Researcher: The target is a bacterial chorismate mutase: MKAVRGATVSTGNTENEILDATKELLEKILEVNNIESTKIVSVIFTSTSDVTACFPGKAVREMGFTDISVIDTLAPYIKDDIPLCIRLLLYVNTDTKLNHLYLREAKKLRPDR

The starting binder is: GMQLELGQKDDTLYMDLRIPPGEEFDAEEFRELFFEAAEENDDIDMSEEELEFFLQAALDLIEMLQEEGGEGERMKFPFHAH

Co-folded model of the target and the binder:
Amino acid sequence: MKAVRGATVSTGNTENEILDATKELLEKILEVNNIESTKIVSVIFTSTSDVTACFPGKAVREMGFTDISVIDTLAPYIKDDIPLCIRLLLYVNTDTKLNHLYLREAKKLRPDR
Amino acid sequence: GMQLELGQKDDTLYMDLRIPPGEEFDAEEFRELFFEAAEENDDIDMSEEELEFFLQAALDLIEMLQEEGGEGERMKFPFHAH
Repeated sequence: MKAVRGATVSTGNTENEILDATKELLEKILEVNNIESTKIVSVIFTSTSDVTACFPGKAVREMGFTDISVIDTLAPYIKDDIPLCIRLLLYVNTDTKLNHLYLREAKKLRPDR
Repeated sequence: GMQLELGQKDDTLYMDLRIPPGEEFDAEEFRELFFEAAEENDDIDMSEEELEFFLQAALDLIEMLQEEGGEGERMKFPFHAH
């Protein structure tokens, strides 16, 4: 089992905007890594405290993933953090190398430094 | 040294981690504190398997946040299970 990271930003603090951003992130991570939905074990979301209109984890159920564990948490306060940021850890039952995915303004978080 | 408190209310696990100024996160110390805190709090209603999953999730989350520029002497996580 391996973990892959993802991050994006919502365009605003509304349920539709949060869910759209979260669905885009999850869909792209699955596509880029060629992950079959049956290989997903669990997902953990951590979001900045300005994301209050809904839990990003709701997007997982709306995409039809009913059998995986979903956890939503808050990111600790970080000075000058990206506003409306949604991060995830996706746990996948695979032996292959997984590529982390950073979308929108969250590309600034790239861990290559 | 590092201090860790765990609590549970309904389906939410609360984690409160403090790292003294000038000290670095130590994963092995965190693991020891995690199981100690879980054993000492009778309100924690989780199997050993569930506790191991949350421990690994917390370790991965802390690592990710530190590498992505997150620095904090105190990290509070409400883990909402859905």

Modeller: All structures and outcomes here are computed predictions, not measurements.

Researcher: The first round puts phenylalanine in place of Leu65, which touches target Pro76 and Arg87 from the binder's second helix. Is that a predicted improvement?

Modeller: Yes, and it becomes the working design. The ring keeps both contacts and adds target Thr46, Ala75 and Ile78, probably filling this largely nonpolar patch more fully.

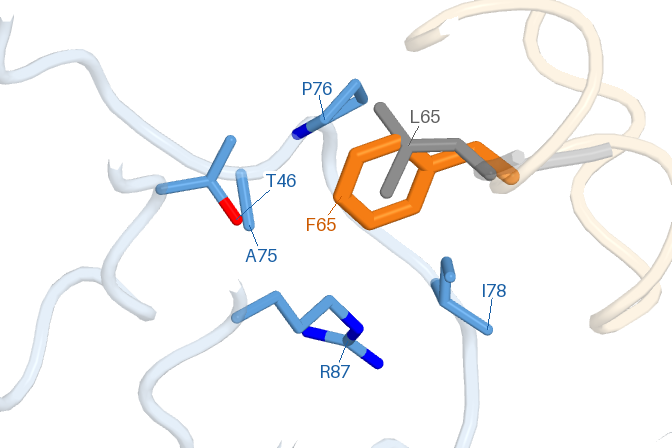
Phenylalanine (orange) in place of Leu65 (gray), with target Thr46, Ala75, Pro76, Ile78 and Arg87 (blue). The close-ups each come from a single predicted structure, whose polar contacts are dashed; the text follows the consensus of the predictions, so the two can differ.

Researcher: On that helix, Glu68 forms a salt bridge with target Arg87 and touches Leu109. Would I regret ordering asparagine in its place?

Modeller: Not really; predicted binding is about the same, and Glu68 stays. Asparagine still touches Leu109 and hydrogen-bonds to Arg87, which may compensate for the bridge.

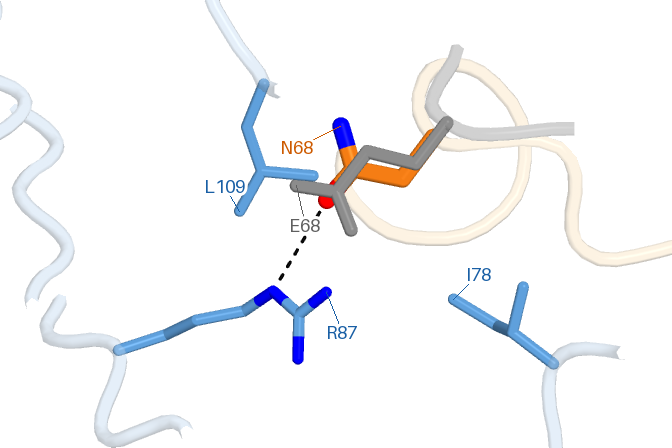
Asparagine in place of Glu68, with target Ile78, Arg87 and Leu109.

Researcher: Take asparagine in place of Asp11, a loop residue without steady target contact, and aspartate in place of Glu67, which pairs with target Arg5. Is predicted binding weaker?

Modeller: No, stronger, and both carry forward. Asp67 keeps the salt bridge and Asn11 gains no contact, so the contacts don't explain it.

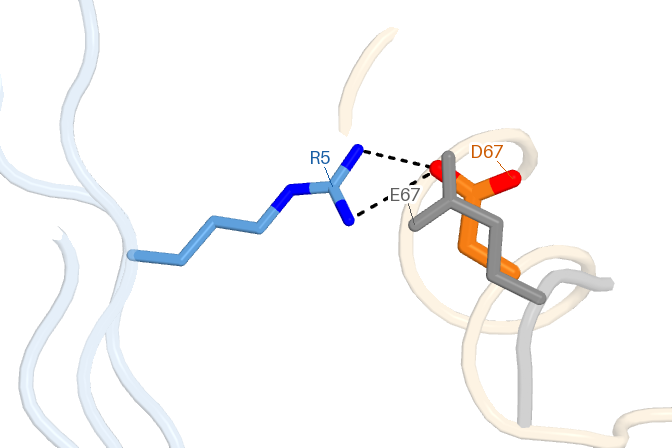
Aspartate in place of Glu67, with target Arg5.

Researcher: Binder loop residue Gly70 grazes target Ile78. What's the predicted effect of arginine in its place?

Modeller: Positive. Arg70 joins the working design, resting against target Ile78 and Leu109 and forming a salt bridge with Asp81. That apparently outweighs the nearby positive charge of target Arg87 and some contacts lost elsewhere.

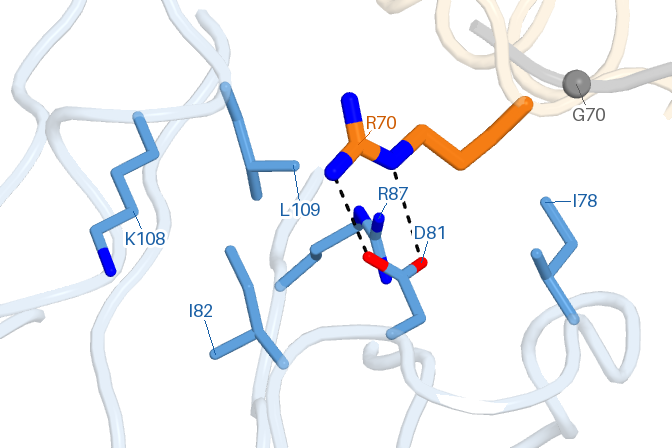
Arginine in place of Gly70, with target Ile78, Asp81, Arg87 and Leu109.

Researcher: Leu33, in the binder's first helix, has no lasting target contact. Does alanine in its place improve predicted binding?

Modeller: No, it's on par, so Leu33 stays. Alanine is likewise off the interface.

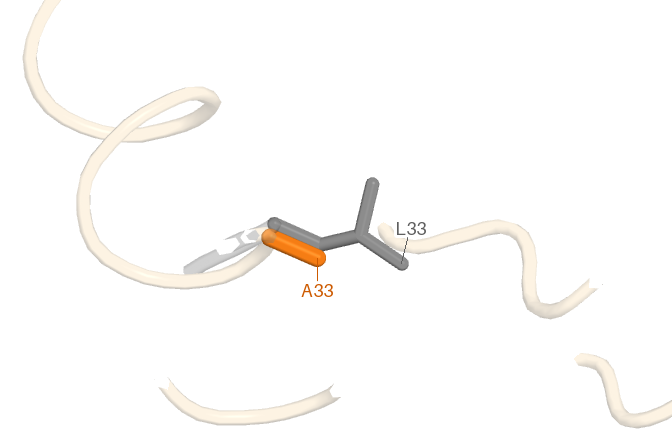
Alanine in place of Leu33, with no target residue nearby.

Researcher: Binder Leu61 touches target Thr46 and Leu89, while binder Phe65 meets target Thr46, Ala75, Pro76 and Arg87. Would I regret tyrosine in place of Leu61 with threonine in place of Phe65?

Modeller: Probably; predicted binding gets far worse, and both are dropped. No reliable bound arrangement emerges. Tyrosine may crowd the patch or threonine underfill it, but their effects can't be separated.

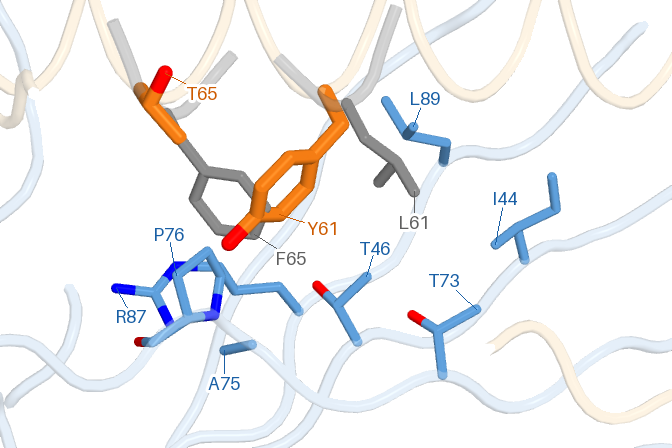
Tyrosine and threonine in place of Leu61 and Phe65, with target Thr46, Pro76, Arg87 and Leu89.

Researcher: His80, on the binder's third strand, lies against target Phe55 and Asp72, bonding backbone to backbone with the latter. Does arginine in its place weaken predicted binding?

Modeller: No, it does about as well; His80 stays. Arginine loses the Asp72 packing but keeps Phe55 and the backbone hydrogen bond, which probably matter more.

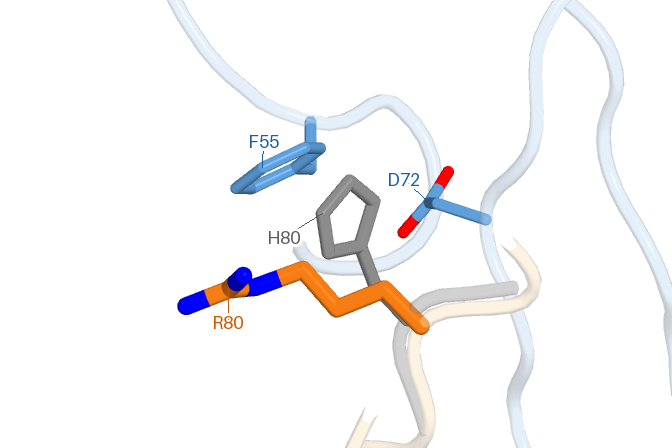
Arginine in place of His80, with target Phe55 and Asp72.

Researcher: Phe54, on the binder's second helix, rests on target Ile71. What's the predicted effect of aspartate in its place?

Modeller: Strongly negative, so Phe54 stays. Aspartate hardly reaches Ile71, and a short, charged group is presumably a poor partner for that hydrocarbon side chain.

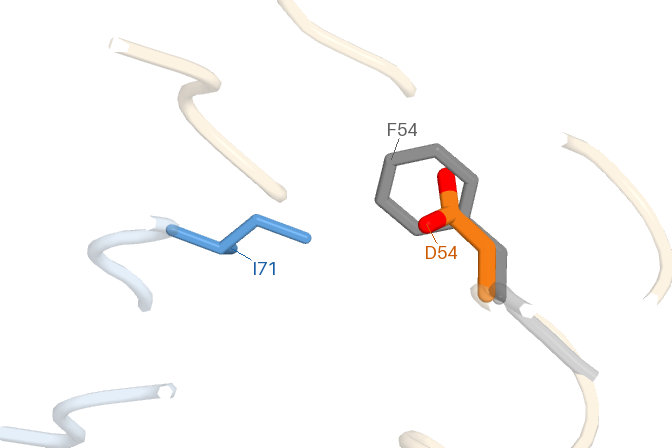
Aspartate in place of Phe54, with target Ile71.

Researcher: Next come leucine in place of Phe53, glutamine in place of Met64 and leucine in place of Phe77. From the helix, Phe53 covers target Ser42, Ile44 and Ile71, and Met64 meets target Arg5, Arg87 and Leu89; from the strand, Phe77 brushes target Thr73 and Leu74. A predicted improvement?

Modeller: No, a large step backward, and none is kept. Leu53 retains only Ile71, Gln64 only Arg5, and Leu77 remains marginal. Lost nonpolar packing is the likely cause, though no single substitution is isolated.

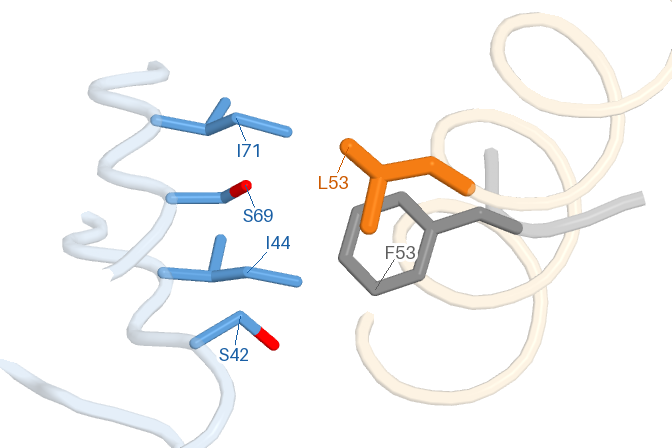
Leucine in place of Phe53, with target Ser42, Ile44 and Ile71.

Researcher: With those original contacts restored, would I regret glutamine in place of Phe53, tryptophan in place of Phe77 and alanine in place of Glu63, which skims target Arg5?

Modeller: Probably; predicted binding gets worse, so the working design stands. Trp77 hydrogen-bonds to the target's Leu74 backbone and Ala63 still skims Arg5, but Gln53 holds no steady contact, which may explain the decline.

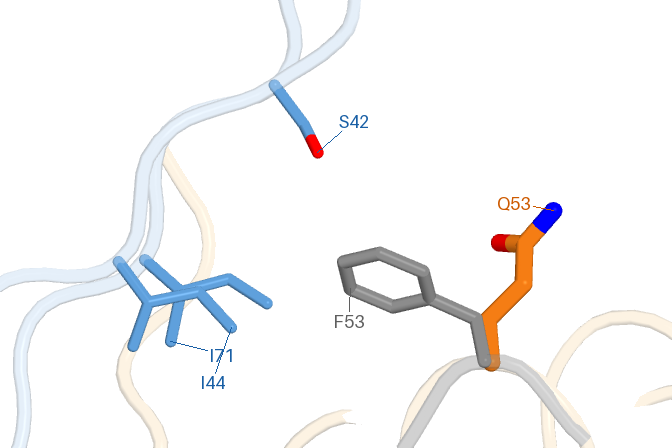
Glutamine in place of Phe53, with target Ser42, Ile44 and Ile71.

Researcher: This round puts valine in place of the binder's own Ile44, in a loop off the interface, and arginine in place of His80, beside target Phe55 and Asp72. Is predicted binding weaker?

Modeller: No, about equal, and neither is adopted. Val44 makes no steady contact, while Arg80 again preserves the Phe55 packing and backbone bond.

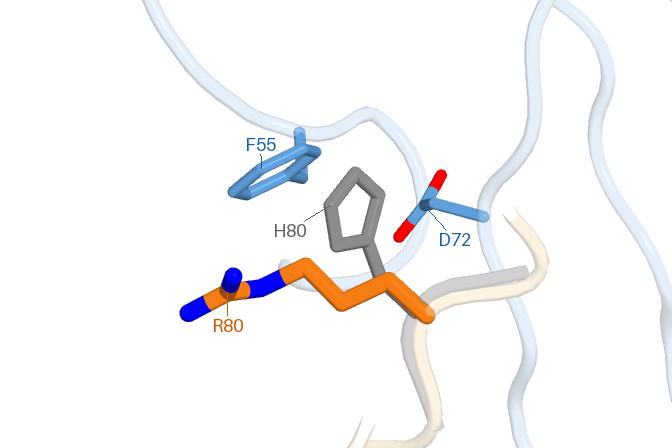
Arginine in place of His80, with target Phe55 and Asp72.

Researcher: What's the predicted effect of arginine in place of Glu68, which meets target Arg87 and Leu109, plus methionine in place of Phe79, a strand residue against target Ile71 and Thr73?

Modeller: Strongly negative; both are discarded. The binder can't be placed with confidence. Arg68 might repel target Arg87, and methionine might cover less than the ring, but either explanation is conjecture.

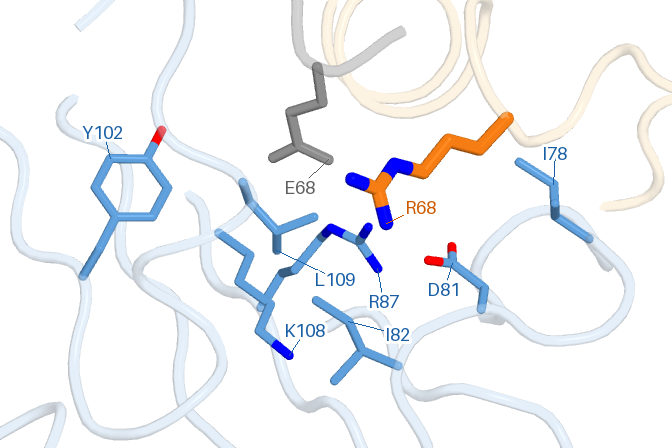
Arginine in place of Glu68, overlaid on the earlier design's pose, with target Asp81, Arg87, Tyr102 and Leu109.

Researcher: Lys9, on the binder's first strand, has no steady target contact. Is glutamate in its place a predicted improvement?

Modeller: No, a step backward, so Lys9 stays. Glutamate has no steady partner either; the contacts leave this unexplained.

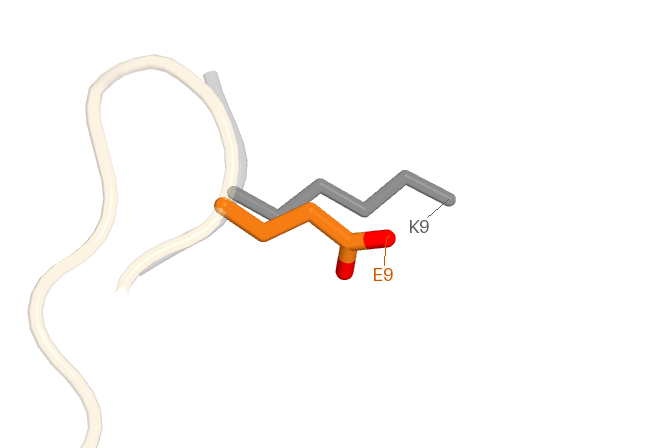
Glutamate in place of Lys9, with no target residue nearby.

Researcher: Would I regret threonine in place of Asp43, tyrosine in place of Phe54 and lysine in place of Gly72? Phe54 touches target Ile71; the others sit in loops without lasting target contacts.

Modeller: No, predicted binding improves, and all three enter the working design. Thr43 stays off the interface and Tyr54 keeps Ile71. Lys72 lies along target Pro76 and Ile78 and hydrogen-bonds to the Tyr77 backbone. That added reach plausibly helps, though lysine isn't tried alone.

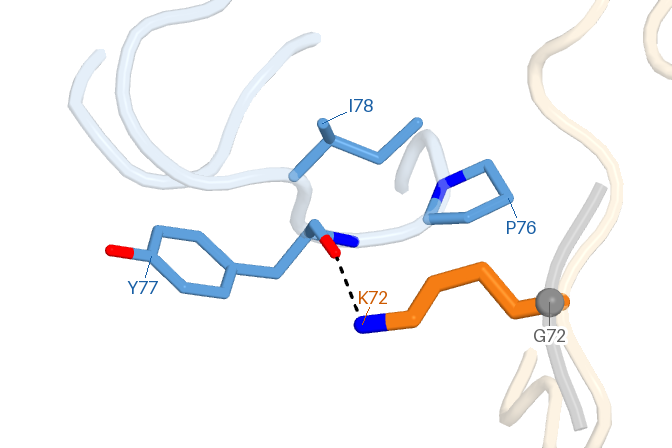
Lysine in place of Gly72, with target Pro76, Tyr77 and Ile78.

Researcher: Consider aspartate in place of Glu63, near target Arg5; alanine in place of Phe65, on the patch around target Pro76; and isoleucine in place of Glu68, paired with target Arg87. Is predicted binding weaker?

Modeller: Yes, far weaker, and none carries forward. There is no dependable pose to inspect, but removing both the ring and the salt bridge could undermine neighbouring contacts together.

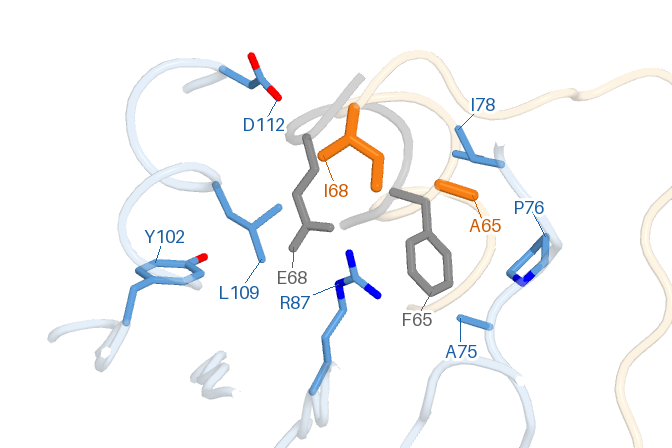
Alanine and isoleucine in place of Phe65 and Glu68, with target Ala75, Pro76, Arg87 and Leu109.

Researcher: What's the predicted effect of just aspartate in place of Glu63, which only grazes target Arg5?

Modeller: Neutral, so Glu63 stays. Aspartate gains a salt bridge to Arg5, perhaps redundant because binder Asp67 already supplies one. This points to positions 65 and 68 for the previous round's loss.

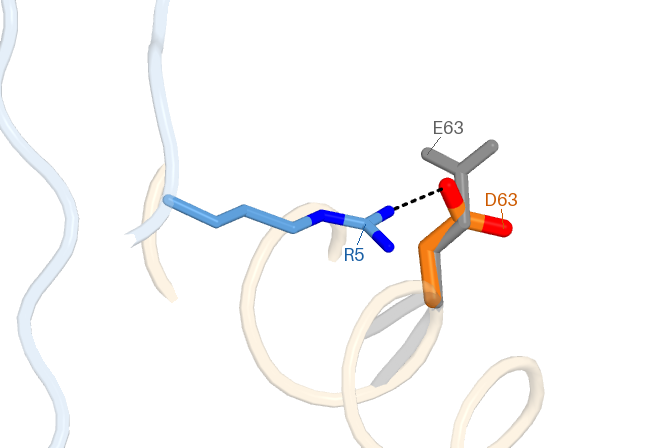
Aspartate in place of Glu63, with target Arg5.

Researcher: On the third strand, take glutamine in place of Phe79, which covers target Ile71 and Thr73, and valine in place of Ala81, which brushes target Val70 and Ile71. A predicted improvement?

Modeller: No, a large step backward; neither is kept. Neither new residue holds a target contact, and binder Lys72 loses target Pro76 and Tyr77. The ring may anchor this strand, though valine could share the blame.

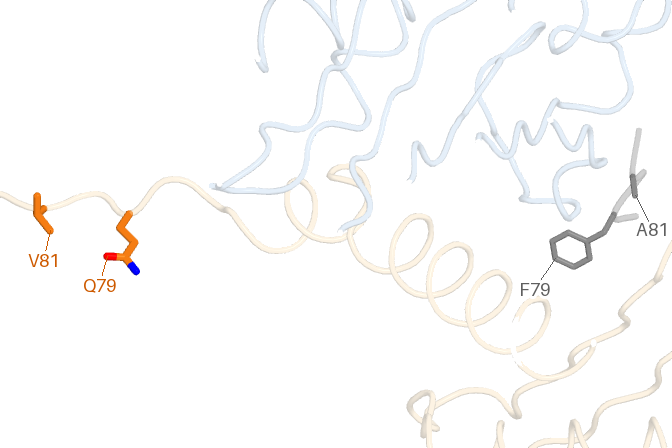
Glutamine and valine in place of Phe79 and Ala81, with the old binder overlaid on the new pose and no target residue nearby.

Researcher: Would I regret asparagine in place of Asp60, glutamate in place of Asp67 and glutamine in place of Glu68? These helix residues respectively hydrogen-bond to target Tyr91, pair with Arg5 and pair with Arg87.

Modeller: Probably; predicted binding gets far worse, and all are dropped. Asn60 keeps its hydrogen bond and adds target Leu89, and Glu67 keeps its bridge, but Gln68 scarcely reaches Arg87. Removing two negative charges near target arginines may hurt. However, asparagine alone at 68 is tolerated in an earlier round, and Glu67 reverses half of a favorable pair of substitutions, so the cause is uncertain.

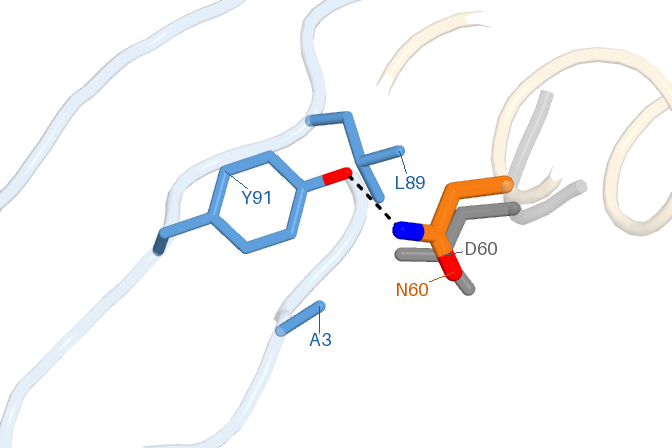
Asparagine in place of Asp60, with target Ala3, Leu89 and Tyr91.

Researcher: Which design is best overall?

Modeller: The working design carrying Asn11, Thr43, Tyr54, Phe65, Asp67, Arg70 and Lys72. It has a confidently modelled interface and is predicted to bind far better than the start: GMQLELGQKDNTLYMDLRIPPGEEFDAEEFRELFFEAAEENDTIDMSEEELEFYLQAALDLIEMFQDEGREKERMKFPFHAH

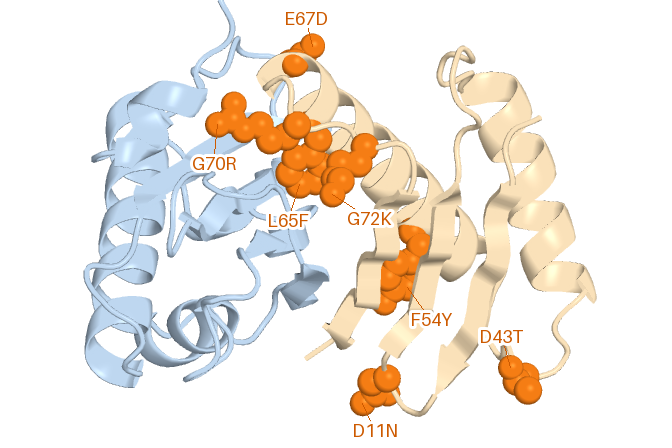
The final complex, with the target pale blue, the binder pale orange and side chains that differ from the start as orange spheres.

Researcher: What does this target want from a binder?

Modeller: The predictions favor a large nonpolar face on the binder's second helix: aromatic rings at 53 and 54 against target Ile71, leucine at 61, methionine at 64, and phenylalanine at 65 beside target Thr46 and Pro76. Acidic residues at 60, 67 and 68 meet target Tyr91, Arg5 and Arg87, although asparagine can serve at 68 in an earlier design.

In the following loop, they favor long, positive side chains: arginine at 70, reaching target Asp81, and possibly lysine at 72. The third strand contributes backbone hydrogen bonds, with phenylalanine favored at 79 and either histidine or arginine accepted at 80.

They disfavor aspartate at 54 and, for unclear reasons, glutamate at 9. Evidence from combined substitutions also cautions against smaller or polar residues at 53, 64, 65 and 79, tyrosine at 61, and a positive charge at 68.